# Nanobody mutations against arsenate reductase ArsC

Target, bacterial arsenate reductase ArsC: MRTVAPDHLDNALSAGLQQGNQGNSAPTKKLLFVCIENSNRSQMSQAFAKMMGGENVDAYSAGSKPSGIVNPKAIAAMKELGYDLSTHDSKSLEEVKAFAPFDAVVTMGCGDACPWMPAKKFVDWEIPDPKHLEPAAFNIVRDIIQGKVKQLLLEI

Starting nanobody, numbered sequentially along the chain: QVQLVESGGGSVQAGGSLRLSCAASGSISDFYGMAWFRQAPGKGREGVAVIGGGARYRDAVKGRFTISQDNAKNTLYLQMNSLKPEDTAMYYCAAIVENVIFPFSELEEYADYWGQGTQVTVSS

A model of the two together, with the target as the first chain:
Amino acid sequence: MRTVAPDHLDNALSAGLQQGNQGNSAPTKKLLFVCIENSNRSQMSQAFAKMMGGENVDAYSAGSKPSGIVNPKAIAAMKELGYDLSTHDSKSLEEVKAFAPFDAVVTMGCGDACPWMPAKKFVDWEIPDPKHLEPAAFNIVRDIIQGKVKQLLLEI
Amino acid sequence: QVQLVESGGGSVQAGGSLRLSCAASGSISDFYGMAWFRQAPGKGREGVAVIGGGARYRDAVKGRFTISQDNAKNTLYLQMNSLKPEDTAMYYCAAIVENVIFPFSELEEYADYWGQGTQVTVSS
């Protein structure tokens, strides 16, 4: 009788893990997340991509008009999920252009000020700016971003 | 020396469609990007769409216009559907040769080669 003991999870896991270390490399996907200030939405997006994508993803973020500050509310919101966002910087598009080309460029609330560059995929997310929200409402936006990043990673 | 020549402009009623073409004298696959611009009378020239792998559109035309290119024919296209009177303008093809990142709103500053334009008139 073929039971669930040979679920074949071990076969898929063993093949993937053992091969990924030596001669077979999956191409790492480069993702760029852009909002206006690079203080909230794009920072949390970058963090979620790093948390969920691991070694398969190089995640970057930038602002079309960077504030120079990662919002303390975003730092607190991500700390609740075990990620230290205080290590991030608010960056301009100029500061990340050396990492082009990107596999996907994701923009949030910058309209026609959003960047253009050659990329395989452009995605625009209609995510409200949480800058002035109280923490409970801020965290709702954080959780929306988490879901969108999860879906993006399944599509790339 | 690259030459770009637009065609396919004309007059249509609102809700209509037009397809613009831009023939290039050089290989368009060698450009960093290609773009369509428009200029209404008395207004500044504005970017409409750009392509370089993926495509990006001005918000006002998103969902109605489609940019595409055919490298074998060395031709850039703009399919314009659901046309509105505010789409009335001279339309220009342009090429971008430098590998730079910039806001879409600044697209004109990075276009290196330009066509002479083709008129699109949308009547109400």

All structures and binding effects described here were computed, not measured.

Step 1. Gly52→Asn/Arg56→Pro changed the binder's CDR2, where Gly52 grazed target Trp116, Pro118 and Ala119, and Arg56 hydrogen-bonded to the target's Gly111 backbone and lay against Trp116. Versus the starting design, this variant was predicted to be the weaker binder, and it was dropped. No reliable pose emerged, so contacts could not explain the loss.

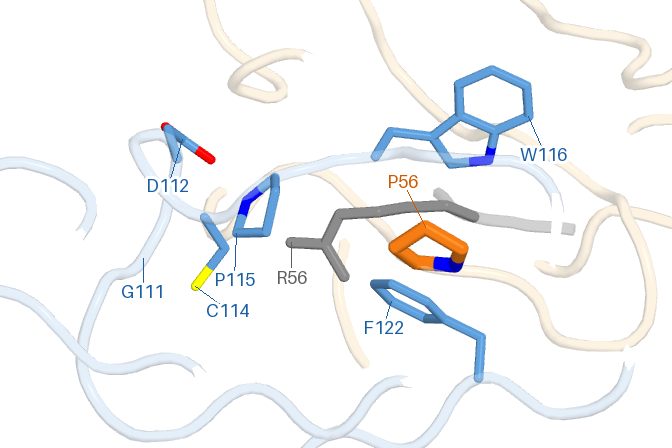
Arg56→Pro near target Gly111 and Trp116, with the old side chain gray, the new one orange and target residues blue. Here and below, any dashes link polar atoms that lie close in one sampled model; some don't hold up in repeat predictions, and the text doesn't count them.

Step 2. Gly33→Ser/Arg56→Met replaced the same arginine and a CDR1 glycine that brushed target Trp116. Under these mutations, predicted binding was far better, and the variant became the working design. Ser33 hydrogen-bonded to and packed against target Trp116, while Met56 contacted target Cys114, Pro115, Trp116 and Phe122. Methionine probably suited this nonpolar patch better than a charged side chain, though neither mutation was tested alone.

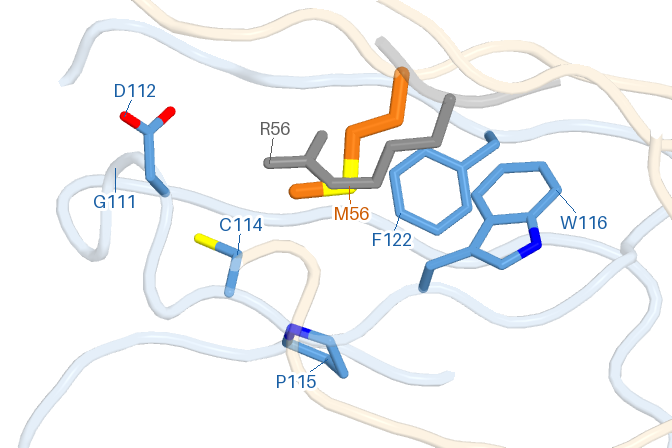
Arg56→Met beside target Cys114, Pro115, Trp116 and Phe122.

Step 3. Phe104→Trp enlarged a CDR3 residue that rested on target Asp112 and shared a backbone hydrogen bond with target Cys114. The mutation made modelled binding weaker and was not kept. Trp104 still touched Asp112 but lost the Cys114 bond, and binder Ser105 lost its backbone bond to Asp112. The larger ring may have pushed the loop out of register.

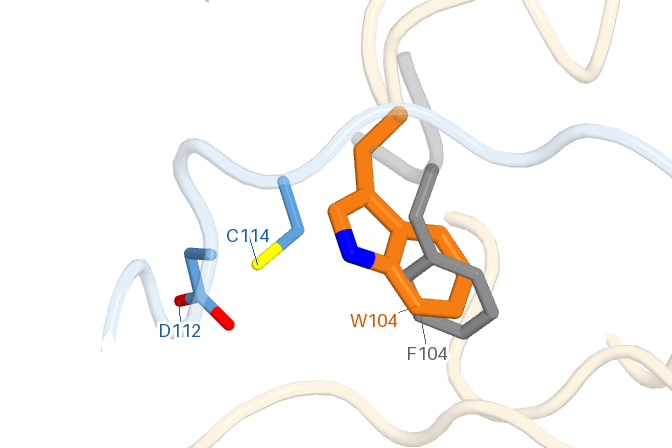
Phe104→Trp with target Asp112 and Cys114.

Step 4. Gly52→Met/Ser105→Arg replaced two small residues whose backbones bonded to target Ala119 and Asp112, respectively. Against the working design, the variant lost heavily on predicted affinity and was discarded. It could not be placed with confidence, but either long side chain might have crowded a close backbone contact.

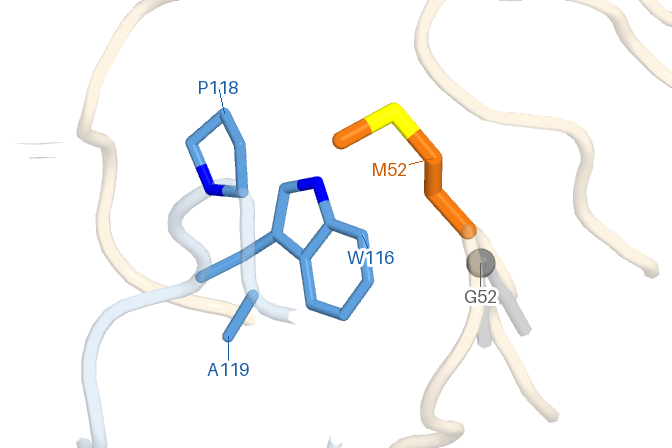
Gly52→Met near target Trp116, Pro118 and Ala119.

Step 5. Arg58→Lys/Phe104→Tyr altered the binder's salt bridge to target Asp112 and the ring resting on that same aspartate. Versus the working design, this was computed to be a much weaker binder, and it was set aside. With no dependable pose, the cause stayed open: lysine's shorter reach and tyrosine's added hydroxyl were both candidates.

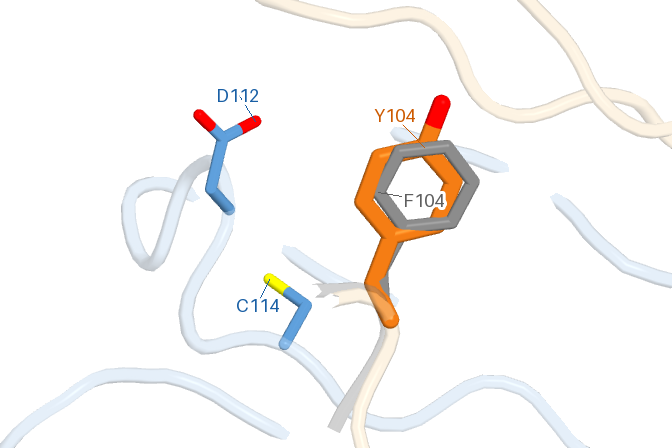
Phe104→Tyr with target Asp112 and Cys114.

Step 6. Gly54→Met/Arg58→Tyr changed a glycine that bonded backbone to backbone with target Ala119, along with the arginine paired with target Asp112. Under this pair, predicted binding was far worse, and neither mutation was kept. The pose was uncertain. Tyrosine cannot form a salt bridge, which plausibly mattered, although Met54 may have contributed.

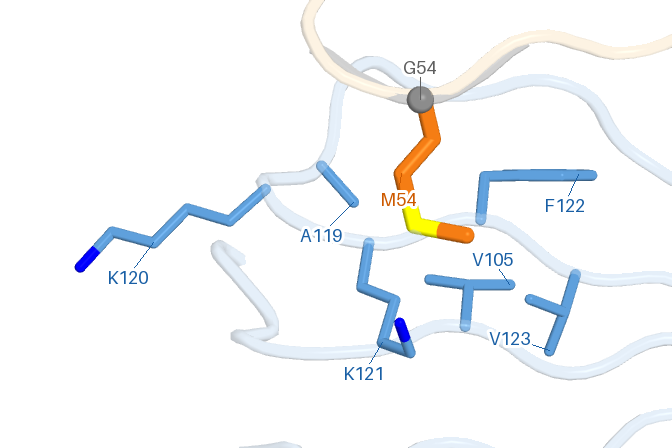
Gly54→Met near target Ala119, Lys120 and Phe122, with the variant laid onto the earlier design's pose.

Step 7. Gly54→Gln/Phe102→Thr replaced that glycine again, plus a CDR3 residue that met target Trp116 through both its ring and its backbone. The pair made computed binding weaker and was dropped. Gln54 bonded to the target's Lys120 backbone and touched Phe122, but binder Gly52 lost its bond to target Ala119, and Thr102 kept only the backbone bond to Trp116. These losses may have outweighed the new contacts.

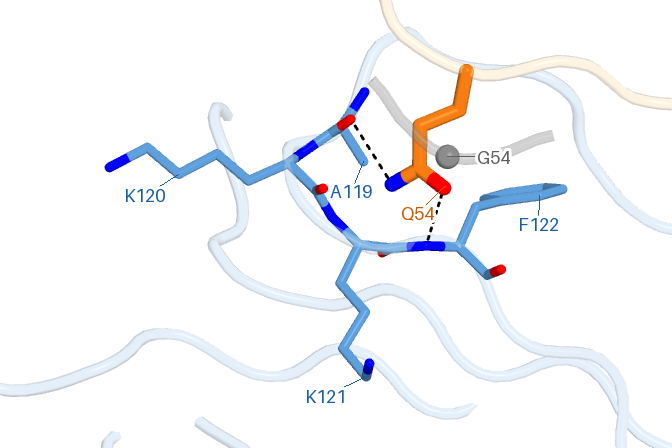
Gly54→Gln beside target Ala119, Lys120 and Phe122.

Step 8. Tyr32→Arg/Ala55→Leu involved two lightly engaged binder residues, the first near target Pro118 and the second near target Trp116 and Phe122. Against the working design, the variant lost on predicted affinity and was not adopted. The new residues made the same faint contacts, which left the decline unexplained.

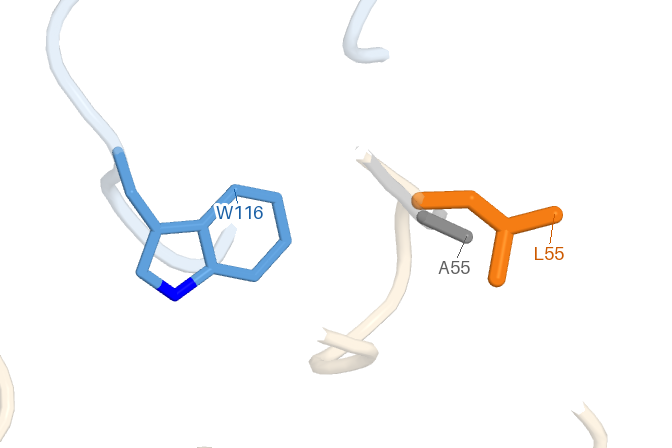
Ala55→Leu near target Trp116, with the old binder laid onto the new pose.

Step 9. Ile101→Leu/Pro103→Ser changed CDR3, where Ile101 lay against target Lys97, Pro115 and Met117, and Pro103 skimmed target Ala113 to Pro115. The variant was predicted to bind about as well as the working design, which stayed in place. Leu101 kept those partners and added target Leu32, Ser103 remained peripheral, and binder Ser105 lost its bond to target Asp112. One branched hydrophobic residue apparently could stand in for the other.

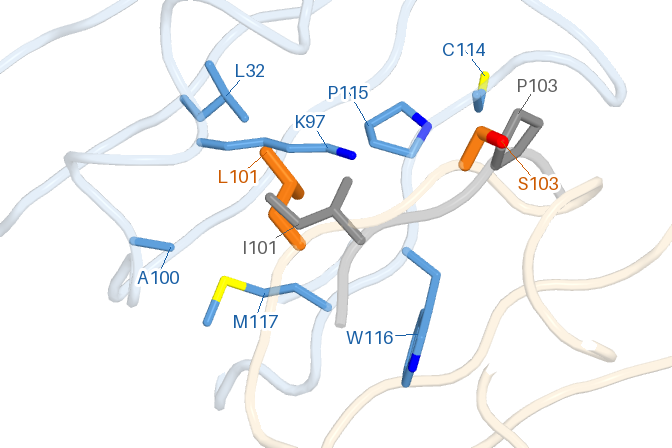
Ile101→Leu/Pro103→Ser with target Leu32, Lys97, Pro115 and Met117.

Step 10. Met56→Arg/Arg58→Ala replaced the methionine on the patch around target Trp116 and the arginine paired with target Asp112. Under these mutations, modelled binding was far worse, and both were discarded. Arg56 returned to its original contacts, Ala58 had no stable partner, and a second salt bridge, from binder Lys62 to target Asp124, also disappeared. Reduced nonpolar packing and lost charge pairing could each have contributed.

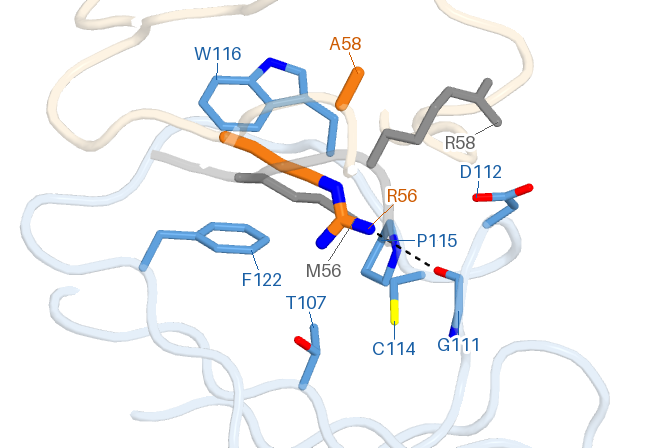
Met56→Arg/Arg58→Ala with target Gly111, Asp112, Trp116 and Phe122.

Step 11. Val100→Ser changed a CDR3 residue in only light contact with target Trp116, Met117 and Pro118. The mutation made predicted binding far stronger and entered the working design. The pose shifted: binder Asp59 gained a hydrogen bond to the target's Asp112 backbone, while binder Phe104 and Ser105 loosened their hold on that residue. Ser100 itself only grazed the target, so its contacts did not explain the gain; a smaller, polar residue may have let the loop settle differently.

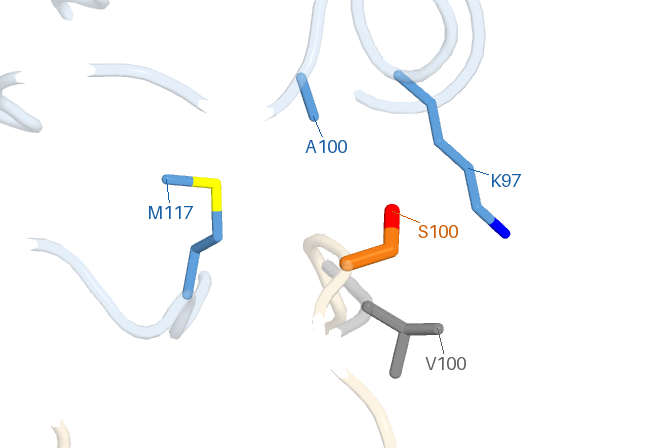
Val100→Ser near target Lys97, Ala100 and Met117, with the old binder laid onto the new pose.

Step 12. Asn99→Trp/Ser105→Lys replaced an asparagine that brushed target Met117 and Pro118 and a serine that now only skimmed target Asp112. Against the working design, the variant lost by a wide margin on predicted affinity and was dropped. In a shifted pose, Trp99 lay on target Thr3, Ala5 and Pro118, Lys105 made a backbone bond to Asp112, and binder Ile101 left target Pro115. These contacts did not account for so large a loss.

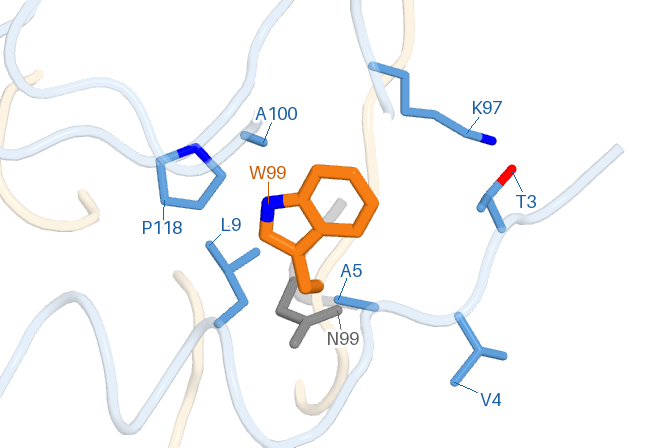
Asn99→Trp near target Thr3, Ala5 and Pro118, with the old binder laid onto the new pose.

Step 13. Phe102→Tyr added a hydroxyl to the binder residue that packed against target Trp116 and bonded to its backbone. Versus the working design, the variant was expected to be the weaker binder, and it was set aside. Both Trp116 contacts survived and others appeared elsewhere, so the contacts offered no clear reason. The hydroxyl may have been costly to remove from water.

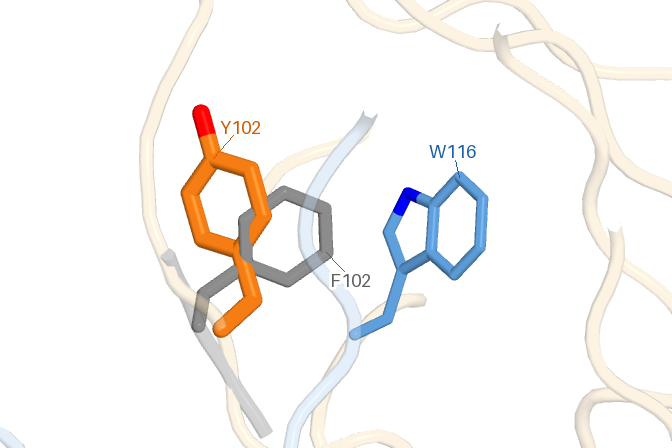
Phe102→Tyr beside target Trp116.

Step 14. Tyr32→Met/Gly53→Tyr changed a tyrosine that by now shared a backbone bond with target Thr3 and rested on target Pro6 and Pro118, and a glycine close to target Val4, Ala119 and Lys120. Under this pair, computed binding was far worse, and the working design stood. No trustworthy pose was found; losing the ring at 32 or adding bulk at 53 could have been responsible.

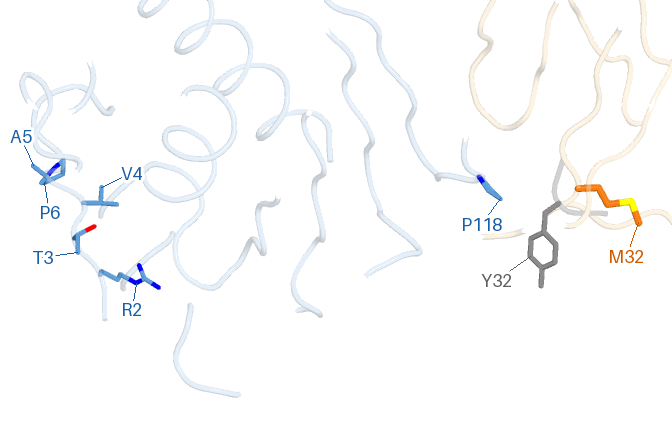
Tyr32→Met near target Thr3, Pro6 and Pro118.

Step 15. Asn99→Trp/Phe102→Tyr combined two earlier mutations, at the asparagine near target Met117 and Pro118 and the phenylalanine on target Trp116. Together they made predicted binding stronger, and both were kept. The pose shifted, and Trp99 packed against target Pro6, Lys97, Ala100 and Pro118 and hydrogen-bonded to the Pro118 backbone. Tyr102 retained only its backbone bond to Trp116. Since Tyr102 alone had been unfavorable, the gain probably came from Trp99, whose indole offers both a broad surface and a hydrogen-bond donor. Its different placement in step 12, alongside Phe102 and Lys105, suggested that the benefit depended on the rest of the loop.

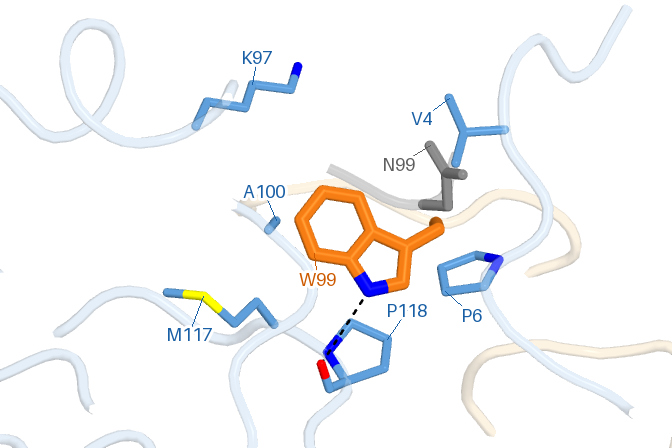
Asn99→Trp with target Pro6, Lys97, Ala100 and Pro118.

The best design overall carried Gly33→Ser/Arg56→Met/Asn99→Trp/Val100→Ser/Phe102→Tyr. It was predicted to bind far better than the starting nanobody, with a confidently modelled interface.

Final sequence: QVQLVESGGGSVQAGGSLRLSCAASGSISDFYSMAWFRQAPGKGREGVAVIGGGAMYRDAVKGRFTISQDNAKNTLYLQMNSLKPEDTAMYYCAAIVEWSIYPFSELEEYADYWGQGTQVTVSS

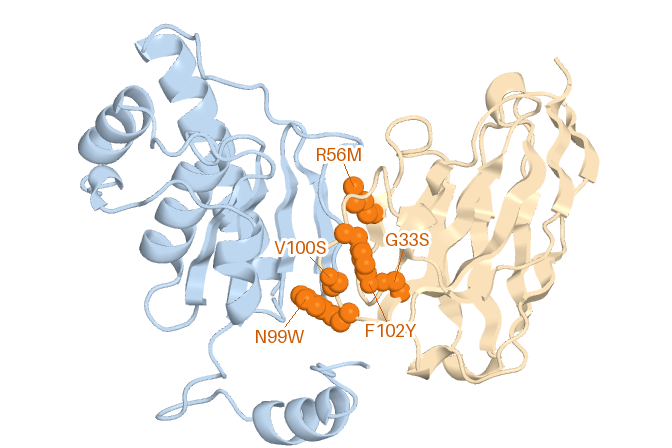
The final complex, with the target pale blue, the binder pale orange and side chains that differ from the start as orange spheres.

The predictions favored a binder that held the target's loop from Gly111 to Lys120 with nonpolar packing and backbone hydrogen bonds. Around target Trp116, they favored a small hydrogen-bonding residue at binder position 33 together with a flexible, nonpolar methionine at 56, supported by the unchanged Val50. In CDR3, the preferred combination was tryptophan at 99 against target Pro118, a small polar serine at 100, a branched hydrophobic residue at 101 and phenylalanine at 104. Position 102 bonded to target Trp116 through its backbone, and tyrosine was favored there only alongside Trp99. Binder Arg58 and Lys62 supplied positive charges for target Asp112 and Asp124.

The predictions disfavored enlarging binder Phe104, replacing Arg58, placing a long basic residue at 105, and adding side chains to Gly52, Gly53 or Gly54, which ran close to the target backbone at Ala119 and Lys120. Apart from Phe104→Trp, these cautions came from paired mutations, so each position's share of the predicted loss remained uncertain.